# Mutating a nanobody against an archaeal PIN domain protein

A tyrosine projected from a helix at the middle of the binding site, with nonpolar side chains on one side and two glutamates on the other. It belonged to the target, a PIN domain-containing protein from Euryarchaeota. All structures and binding effects described here were computed, and none was measured.

Target sequence: MKIVLDTNVLHDKEFLKWLKKSPHEPILSAVAYIEYLYHHAKKRGSYEEGKAYVDAFLNVLGIRVYPFDDECAKIVVKNALGRWDFSKNARDYMIGALAVKLNAPLITNNKKDFEWYSKVYTPNEFMKLMKDR

Starting nanobody: QVQLQESGGGLVQAGGSLRLSCAASGFTSTPDLMGWYRQAPGKEREFVAAITTVLRTYYADSVKGRFTISRDNAKNTVYLQMNSLKPEDTAVYYCAALNFLALDIRDYWGQGTQVTVSS

Computed backbone of the complex, before any changes:
């Protein structure tokens, strides 16, 4: 099934190894891709080196990057209205909007950032859920 | 034991060409990313070029259009064709390889090969 990954799970080696053997289709929001690419470009001191690393990493794991479109934007606004935290947590709403659009599980280490969505799991919770099926 | 062995360095006149090779051994699978870095005396090591298992290539702006990276996955060997060489290209060139999901994710480095471009 399609699953959406938050940036903070991309360092979880055990989850990524399990995921590579699984039938699931891992997806990264373009917003999460911005964060991951910026981190590696800054860490390595070069955009081209950061791009090489990130593109190779995503390719090996079969992780596809999905765009942030106007449907995602509408989902962000719909879920953020009536919540105080939009200006501080806009990125989280943008990442989660793709999961809502796809009706897909969102995998993250920070579930509290996505309390507005029901299909949110940590790596361990998702692996356990799939084992029990 | 993982080893990277560079070859093909040397002295060349400005405008000339060199081809560097790097043979990788001891890997259980083809490296996910292979590349070249260089370090001139008194300077930090800088990125030159990289290539993936699906032959996507990446270049530092300073070498784009003059250098070509390629790889032979069957031989676990990466090549750097360096054309239109300039004195500024003088450096020790290092081969690097990376496997993301290996038991120990780490960069592997060769010992380096000297490239000297005279004016």
């Amino acid at each position: 099934m399609k699953i959406v990954l938050d940036t903070n799970v991309l360092h979880d080696k055990e989850f990524l190894k399990w995921l590579k053997k699984s039938p699931h289709e891992p997806i990264l929001s373009a917003v999460a891709y911005i964060e991951y690419l910026y981190h590696h470009a800054k860490k390595r001191g070069s955009y081209e080196e950061g791009k090489a690393y990130v593109d190779a990493f995503l390719n090996v794991l079969g992780i596809r990057v999905y765009p942030f479109d106007d449907e995602c934007a509408k989902i962000v606004v719909k879920n953020a209205l009536g919540r105080w935290d939009f200006s501080k947590n806009a990125r989280d709403y943008m990442i989660g909007a793709l999961a809502v659009k796809l009706n897909a599980p969102l995998i993250t280490n920070n579930k509290k950032d996505f309390e507005w969505y029901s299909k949110v799991y940590t790596p361990n919770e998702f692996m356990k859920l799939m084992k029990d099926r | 034991q993982v080893q990277l062995q560079e070859s093909g360095g040397g002295l060349v006149q400005a405008g000339g060409s060199l081809r560097l090779s790097c043979a990788a051994s001891g890997f259980t699978s083809t490296p996910d990313l292979m590349g070249w870095y260089r370090q001139a005396p008194g300077k930090e090591r800088e990125f030159v070029a990289a290539i993936t298992t699906v032959l996507r290539t990446y270049y530092a702006d300073s070498v784009k259009g003059r250098f070509t990276i390629s790889r032979d996955n069957a031989k676990n060997t990466v090549y750097l064709q360096m054309n239109s060489l300039k004195p500024e290209d003088t450096a020790v060139y290092y081969c690097a390889a990376l496997n993301f999901l290996a038991l120990d994710i780490r960069d592997y480095w060769g010992q380096g090969t000297q490239v000297t471009v005279s004016s």

Numbering ran sequentially along each chain, without an antibody scheme. At the start, the binder's CDR3 residues L98 and F100 lay against the tyrosine, target Y53. CDR1 and CDR2 met the same helix, while framework Y37 and F47 covered its acidic end. Each trial mutated the parent, meaning the best design so far, and was compared with it.

## Trial 1: T52→D and R56→V

These two CDR2 mutations were predicted to improve binding. Binder T52 had rested on target A56, whereas the aspartate hydrogen-bonded to target N59, whose amide suits a carboxylate, and touched V60. Binder R56 had lacked a steady partner, and valine only grazed target N59. Framework Y58 traded its hydrogen bond with target D55 for one with the A56 backbone. Neither mutation was tested alone, and both were carried forward.

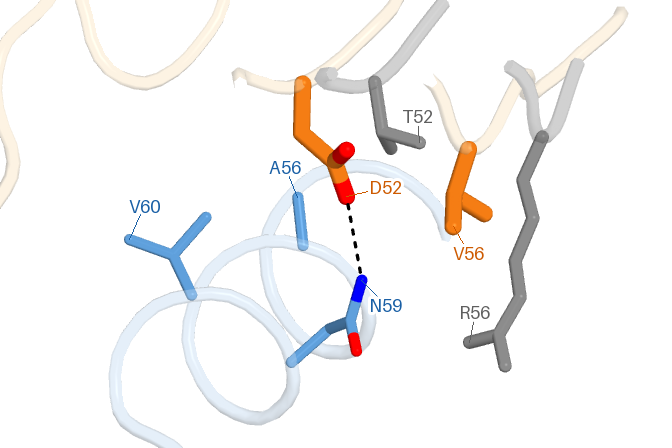
T52→D and R56→V, with old side chains gray, new ones orange, and target A56, N59 and V60 blue. In every panel, a dashed line is a polar contact in that particular model; a bond that most other predictions lack is treated as absent in the text.

## Trial 2: L98→Y and L101→I

This CDR3 pair was expected to reduce affinity. Binder L101 had nestled among target K13, L16, K17 and L61, but isoleucine, which branches nearer the backbone, held only L61. The bulkier tyrosine at 98 merely brushed target Y53, and binder A102 lost its backbone hydrogen bond to target K13.

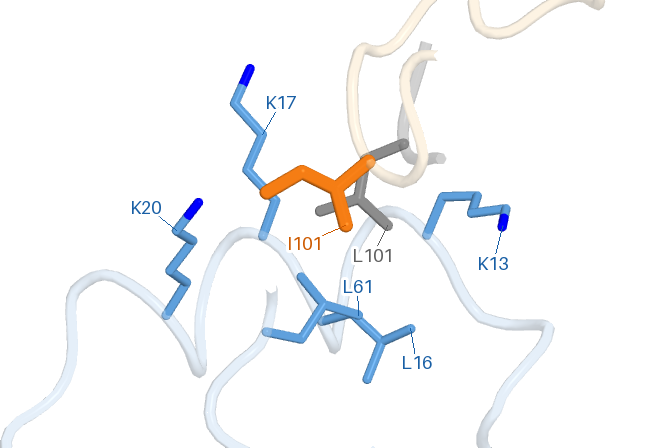
L101→I beside target K13, L16, K17, K20 and L61.

## Trial 3: D32→G and A102→V

The variant was predicted to bind far worse. In CDR1, glycine removed the side chain that had leaned on target V60. In CDR3, position 102 lost its backbone hydrogen bond to target K13, and neighboring L101 slipped off target K13 and K17. Both loops may have been unsettled.

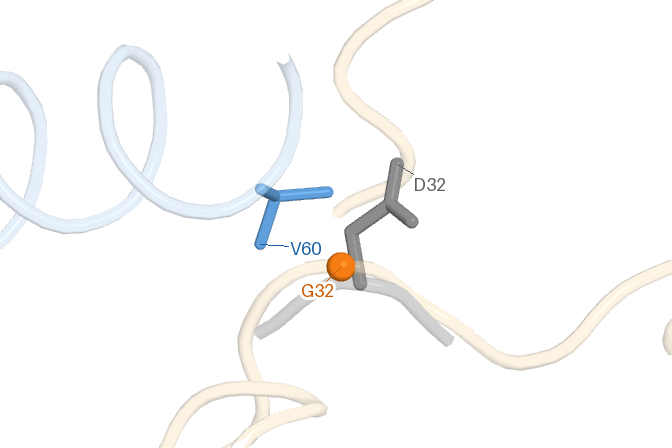
D32→G next to target V60.

## Trial 4: T53→W and L101→E

By the model, this design was far less likely to bind. No reliable arrangement of the complex emerged, so its contacts could not be read. Tryptophan added bulk where CDR2 had skimmed target V60, and glutamate put a charge where leucine had met target L16 and L61. Either could have been costly.

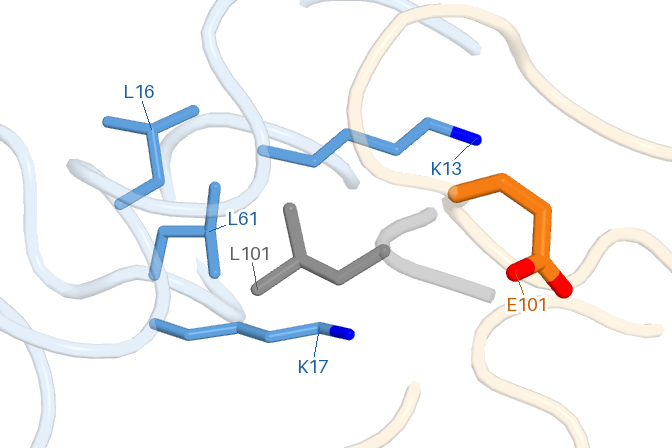
L101→E laid onto the parent's pose, with target K13, L16, K17 and L61.

## Trial 5: L101→E and R106→Y

Together, these CDR3 mutations were predicted to impair binding. Glutamate kept none of the leucine's contacts despite the two target lysines nearby, suggesting that nonpolar packing mattered more there than opposite charge. Position 106 had no steady partner before or after. Binder D104 gained a salt bridge to target K13, but binder D52 lost its hold on target N59 and V60.

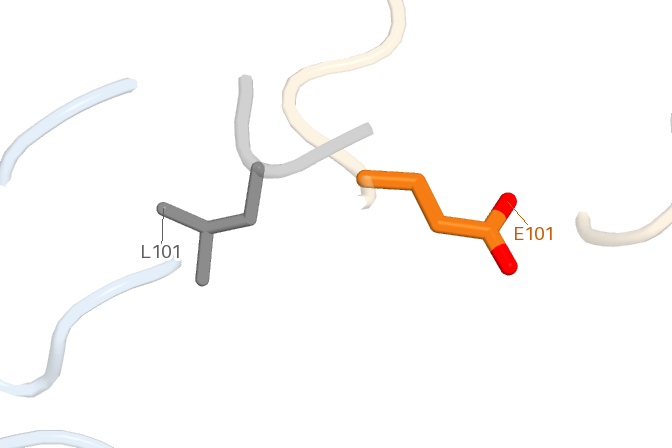
L101→E, with the parent laid onto the variant's pose.

## Trial 6: T53→I

This single CDR2 mutation was expected to enhance affinity. Threonine had only skimmed target V60, while isoleucine packed against it. Replacing a hydroxyl with an ethyl group kept the branched shape and added nonpolar reach, which probably suited the valine. I53 joined the parent.

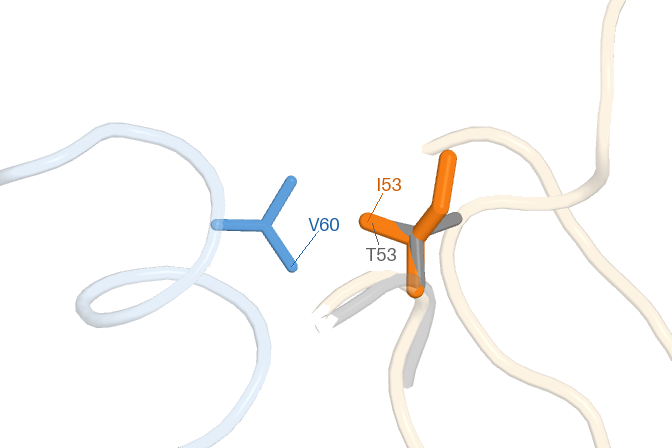
T53→I beside target V60.

## Trial 7: D52→S and L103→Y

Predicted binding stayed about the same. The short serine in CDR2 gave up the hydrogen bond to target N59, while CDR3 position 103 went from a glancing contact with target K13 to a backbone hydrogen bond. The effects may have cancelled, or both may have been small. The parent was retained.

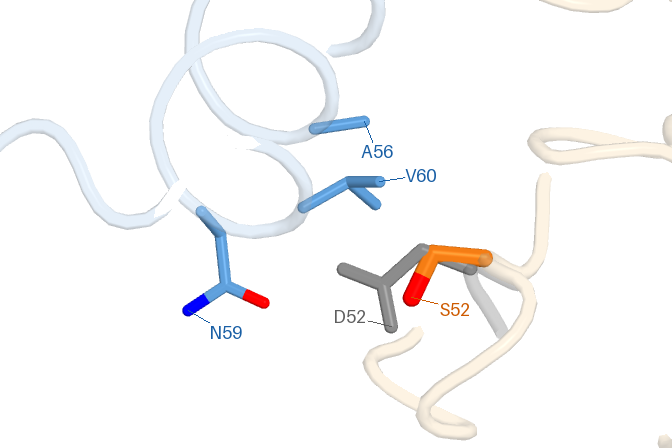
D52→S with target A56, N59 and V60.

## Trial 8: D32→Y and L103→W

This variant was expected to be a far weaker binder. The model could not place it on the target with confidence. Large aromatic rings had replaced binder D32, which lay against target V60, and binder L103, which grazed target K13. Crowding was possible, but no contacts were available to confirm it.

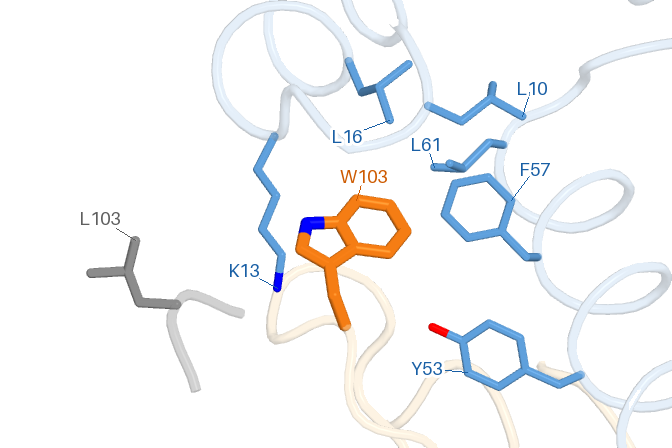
L103→W laid onto the parent's pose, near target residues including K13, Y53 and F57.

## Trial 9: D52→E and V56→T

With these CDR2 mutations, the nanobody was predicted to bind worse. Glutamate kept the hydrogen bond to target N59 but packed against A56 instead of V60, and binder I53 also lost its packing on target V60. Threonine lost the valine's faint touch on target N59. The longer acid may have displaced the loop.

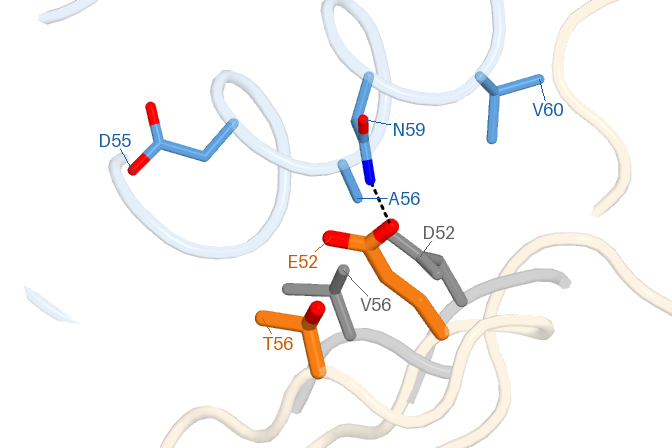
D52→E and V56→T with target D55, A56, N59 and V60.

## Trial 10: D32→E and F100→I

The pair was predicted to impair binding severely, and it yielded no trustworthy pose. Binder F100 had spread its ring across target Y53, A56, F57 and V60, a nonpolar surface that isoleucine probably could not span. The longer acid in CDR1, beside target V60, may also have contributed.

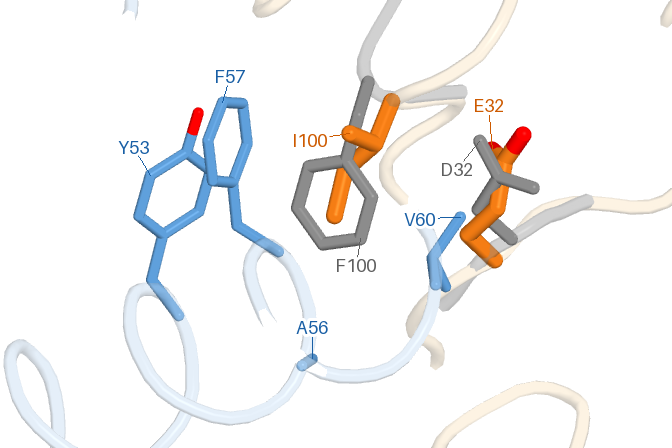
F100→I and D32→E with target Y53, A56, F57 and V60.

## Trial 11: L103→S and I105→P

These CDR3 mutations made the design more likely to bind, by the model. The contacts did not explain why. Serine lost the leucine's light touch on target K13, proline lay against K13 as isoleucine had, and binder Y58 lost its hydrogen bond to the target backbone. Proline restricts backbone motion and might have steadied the loop. Both mutations were carried forward.

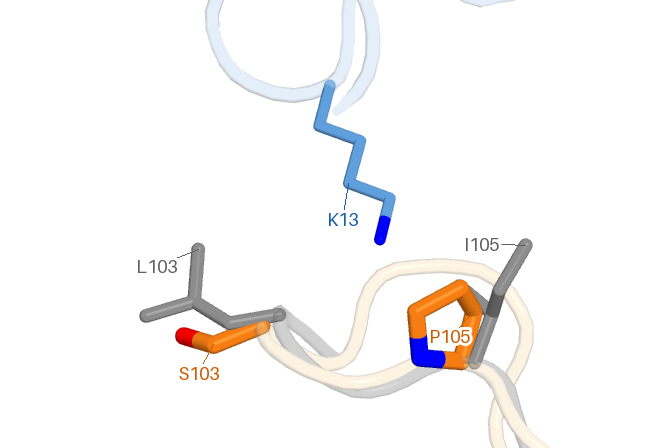
I105→P and L103→S near target K13.

## Trial 12: L101→Y

Tyrosine at this CDR3 position was expected to reduce affinity. It kept the leucine's contacts with target L16, K17 and L61 but lost K13. As the only mutation, it suggested that a flat ring with a polar tip fitted this patch less well than a compact aliphatic side chain.

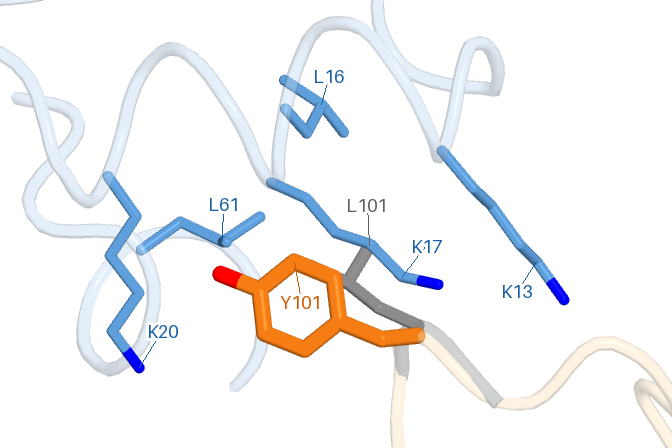
L101→Y among target K13, L16, K17, K20 and L61.

## Trial 13: L98→I and L101→I

The double isoleucine variant was predicted to bind worse. Position 98 still lay against target Y53, while position 101 kept target L16, K17 and L61 but lost K13. Leucine and isoleucine are isomers, so the cost probably came from where the side chains branched.

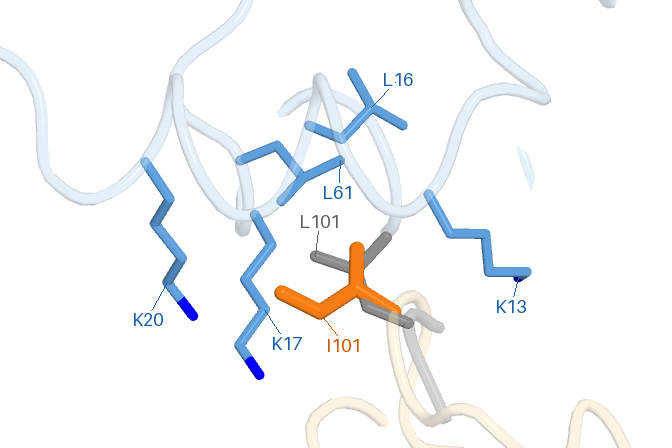
L101→I with target K13, L16, K17, K20 and L61.

## Trial 14: L98→I and S103→W

A weaker binder was expected from this CDR3 pair. Isoleucine only brushed target Y53, where leucine had packed, and tryptophan, like serine, found no steady partner. Binder Y58 regained its hydrogen bond to the target A56 backbone, a reminder that an extra bond need not improve a prediction.

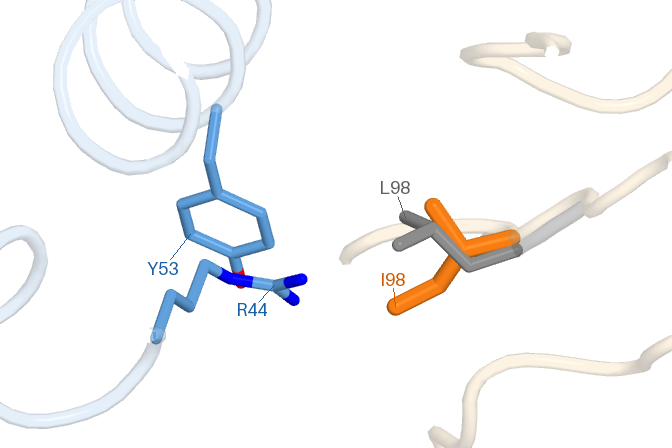
L98→I beside target R44 and Y53.

## Trial 15: F100→M and P105→Q

These CDR3 mutations were expected to reduce affinity greatly. The contacts offered no explanation: methionine still met target Y53, A56, F57 and V60, and glutamine still met K13. Both mutations replaced a ring with a flexible chain, so lost rigidity was a possible cause.

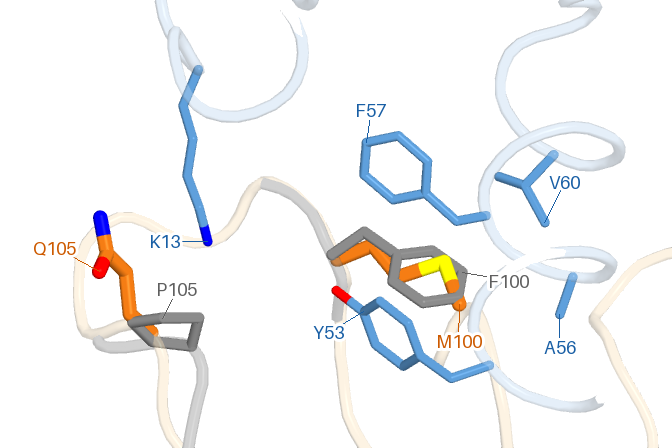
F100→M and P105→Q with target K13, Y53, A56, F57 and V60.

## Trial 16: L101→Y and S103→W

This combination was far less likely to bind, by the model. The tyrosine again lost target K13, though it now reached K20, and the tryptophan only grazed K13. The predicted loss exceeded that of L101→Y alone, implying that tryptophan added a cost in this setting.

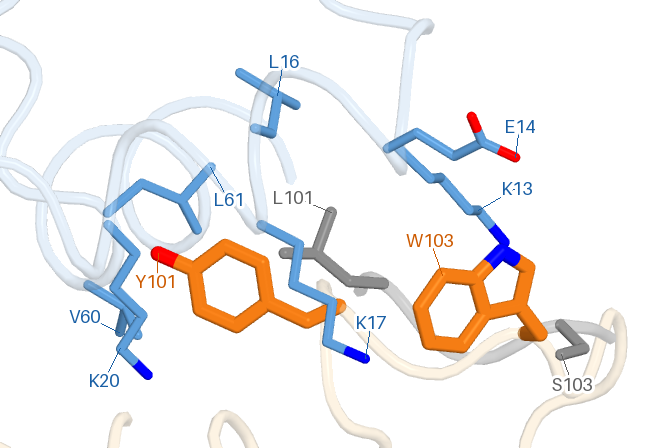
L101→Y and S103→W near target residues including K13, L16, K17, K20 and L61.

## Trial 17: S103→I

Expected affinity was essentially unchanged. Serine had made no steady contact, and isoleucine just reached target K13. This CDR3 position seemed peripheral enough to accept either a small polar or a medium nonpolar side chain. The parent kept its serine.

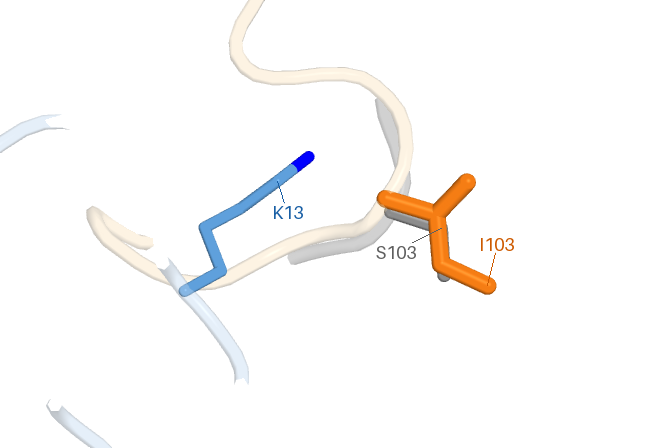
S103→I near target K13.

## Trial 18: L33→F and F100→I

The variant was predicted to bind far worse. In CDR1, phenylalanine extended the leucine's contact with target A56 to A52 and Y53. In CDR3, isoleucine made a backbone hydrogen bond to target K13 but gave up Y53 and A56. Binder D52 and I53 also came off target V60. A ring at 33 apparently could not stand in for one at 100.

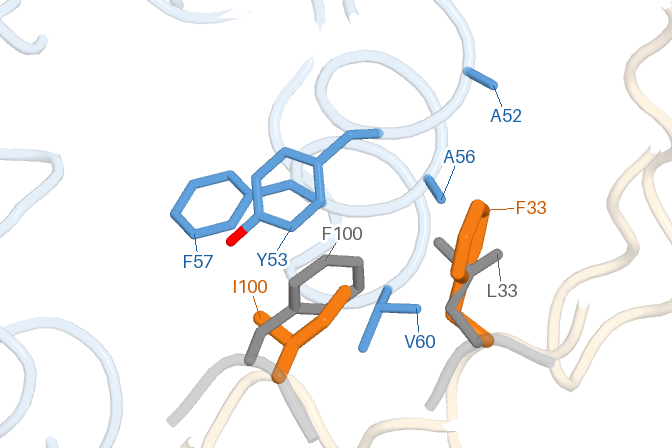
F100→I and L33→F with target A52, Y53, A56, F57 and V60.

## The final design: T52→D, T53→I, R56→V, L103→S and I105→P

The best design combined the mutations of trials 1, 6 and 11, and was predicted to bind far better than the start, with a confidently modelled interface.

Final sequence: QVQLQESGGGLVQAGGSLRLSCAASGFTSTPDLMGWYRQAPGKEREFVAAIDIVLVTYYADSVKGRFTISRDNAKNTVYLQMNSLKPEDTAVYYCAALNFLASDPRDYWGQGTQVTVSS

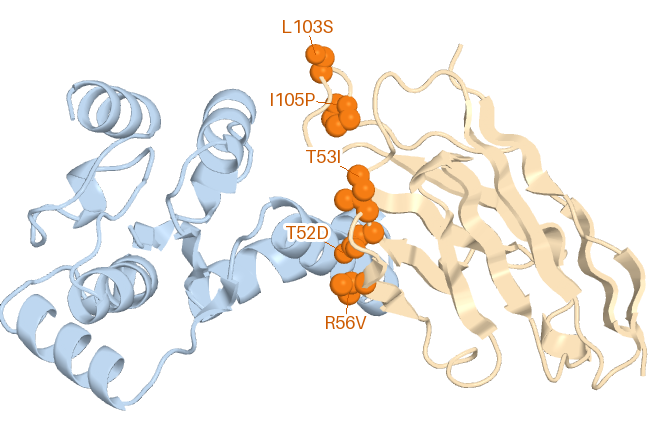
The whole final complex, with the target pale blue, the binder pale orange, and side chains that differ from the start as orange spheres.

## What the predictions favored

The predictions favored a closely fitted nonpolar CDR3: L98 on target Y53, the F100 ring across target Y53, A56, F57 and V60, and L101 among target K13, L16, K17 and L61. Every variant that altered these three binder positions fared worse, although only L101 was changed alone. Binder P105 and the A102 backbone also engaged target K13.

Around target V60, the model preferred isoleucine to threonine at binder position 53. Binder D32 and D52 lay alongside, the latter hydrogen-bonded to target N59. The framework, never varied, supplied aromatic packing through Y37, F47 and Y58, while salt bridges joined binder R45 to target E49 and binder D107 to target R44.

Binder position 103 was more tolerant, though every variant with tryptophan there did worse. The predictions also argued against charge, a ring or early branching at 101 and, on the evidence of paired mutations, against replacing binder D32, L98 or F100.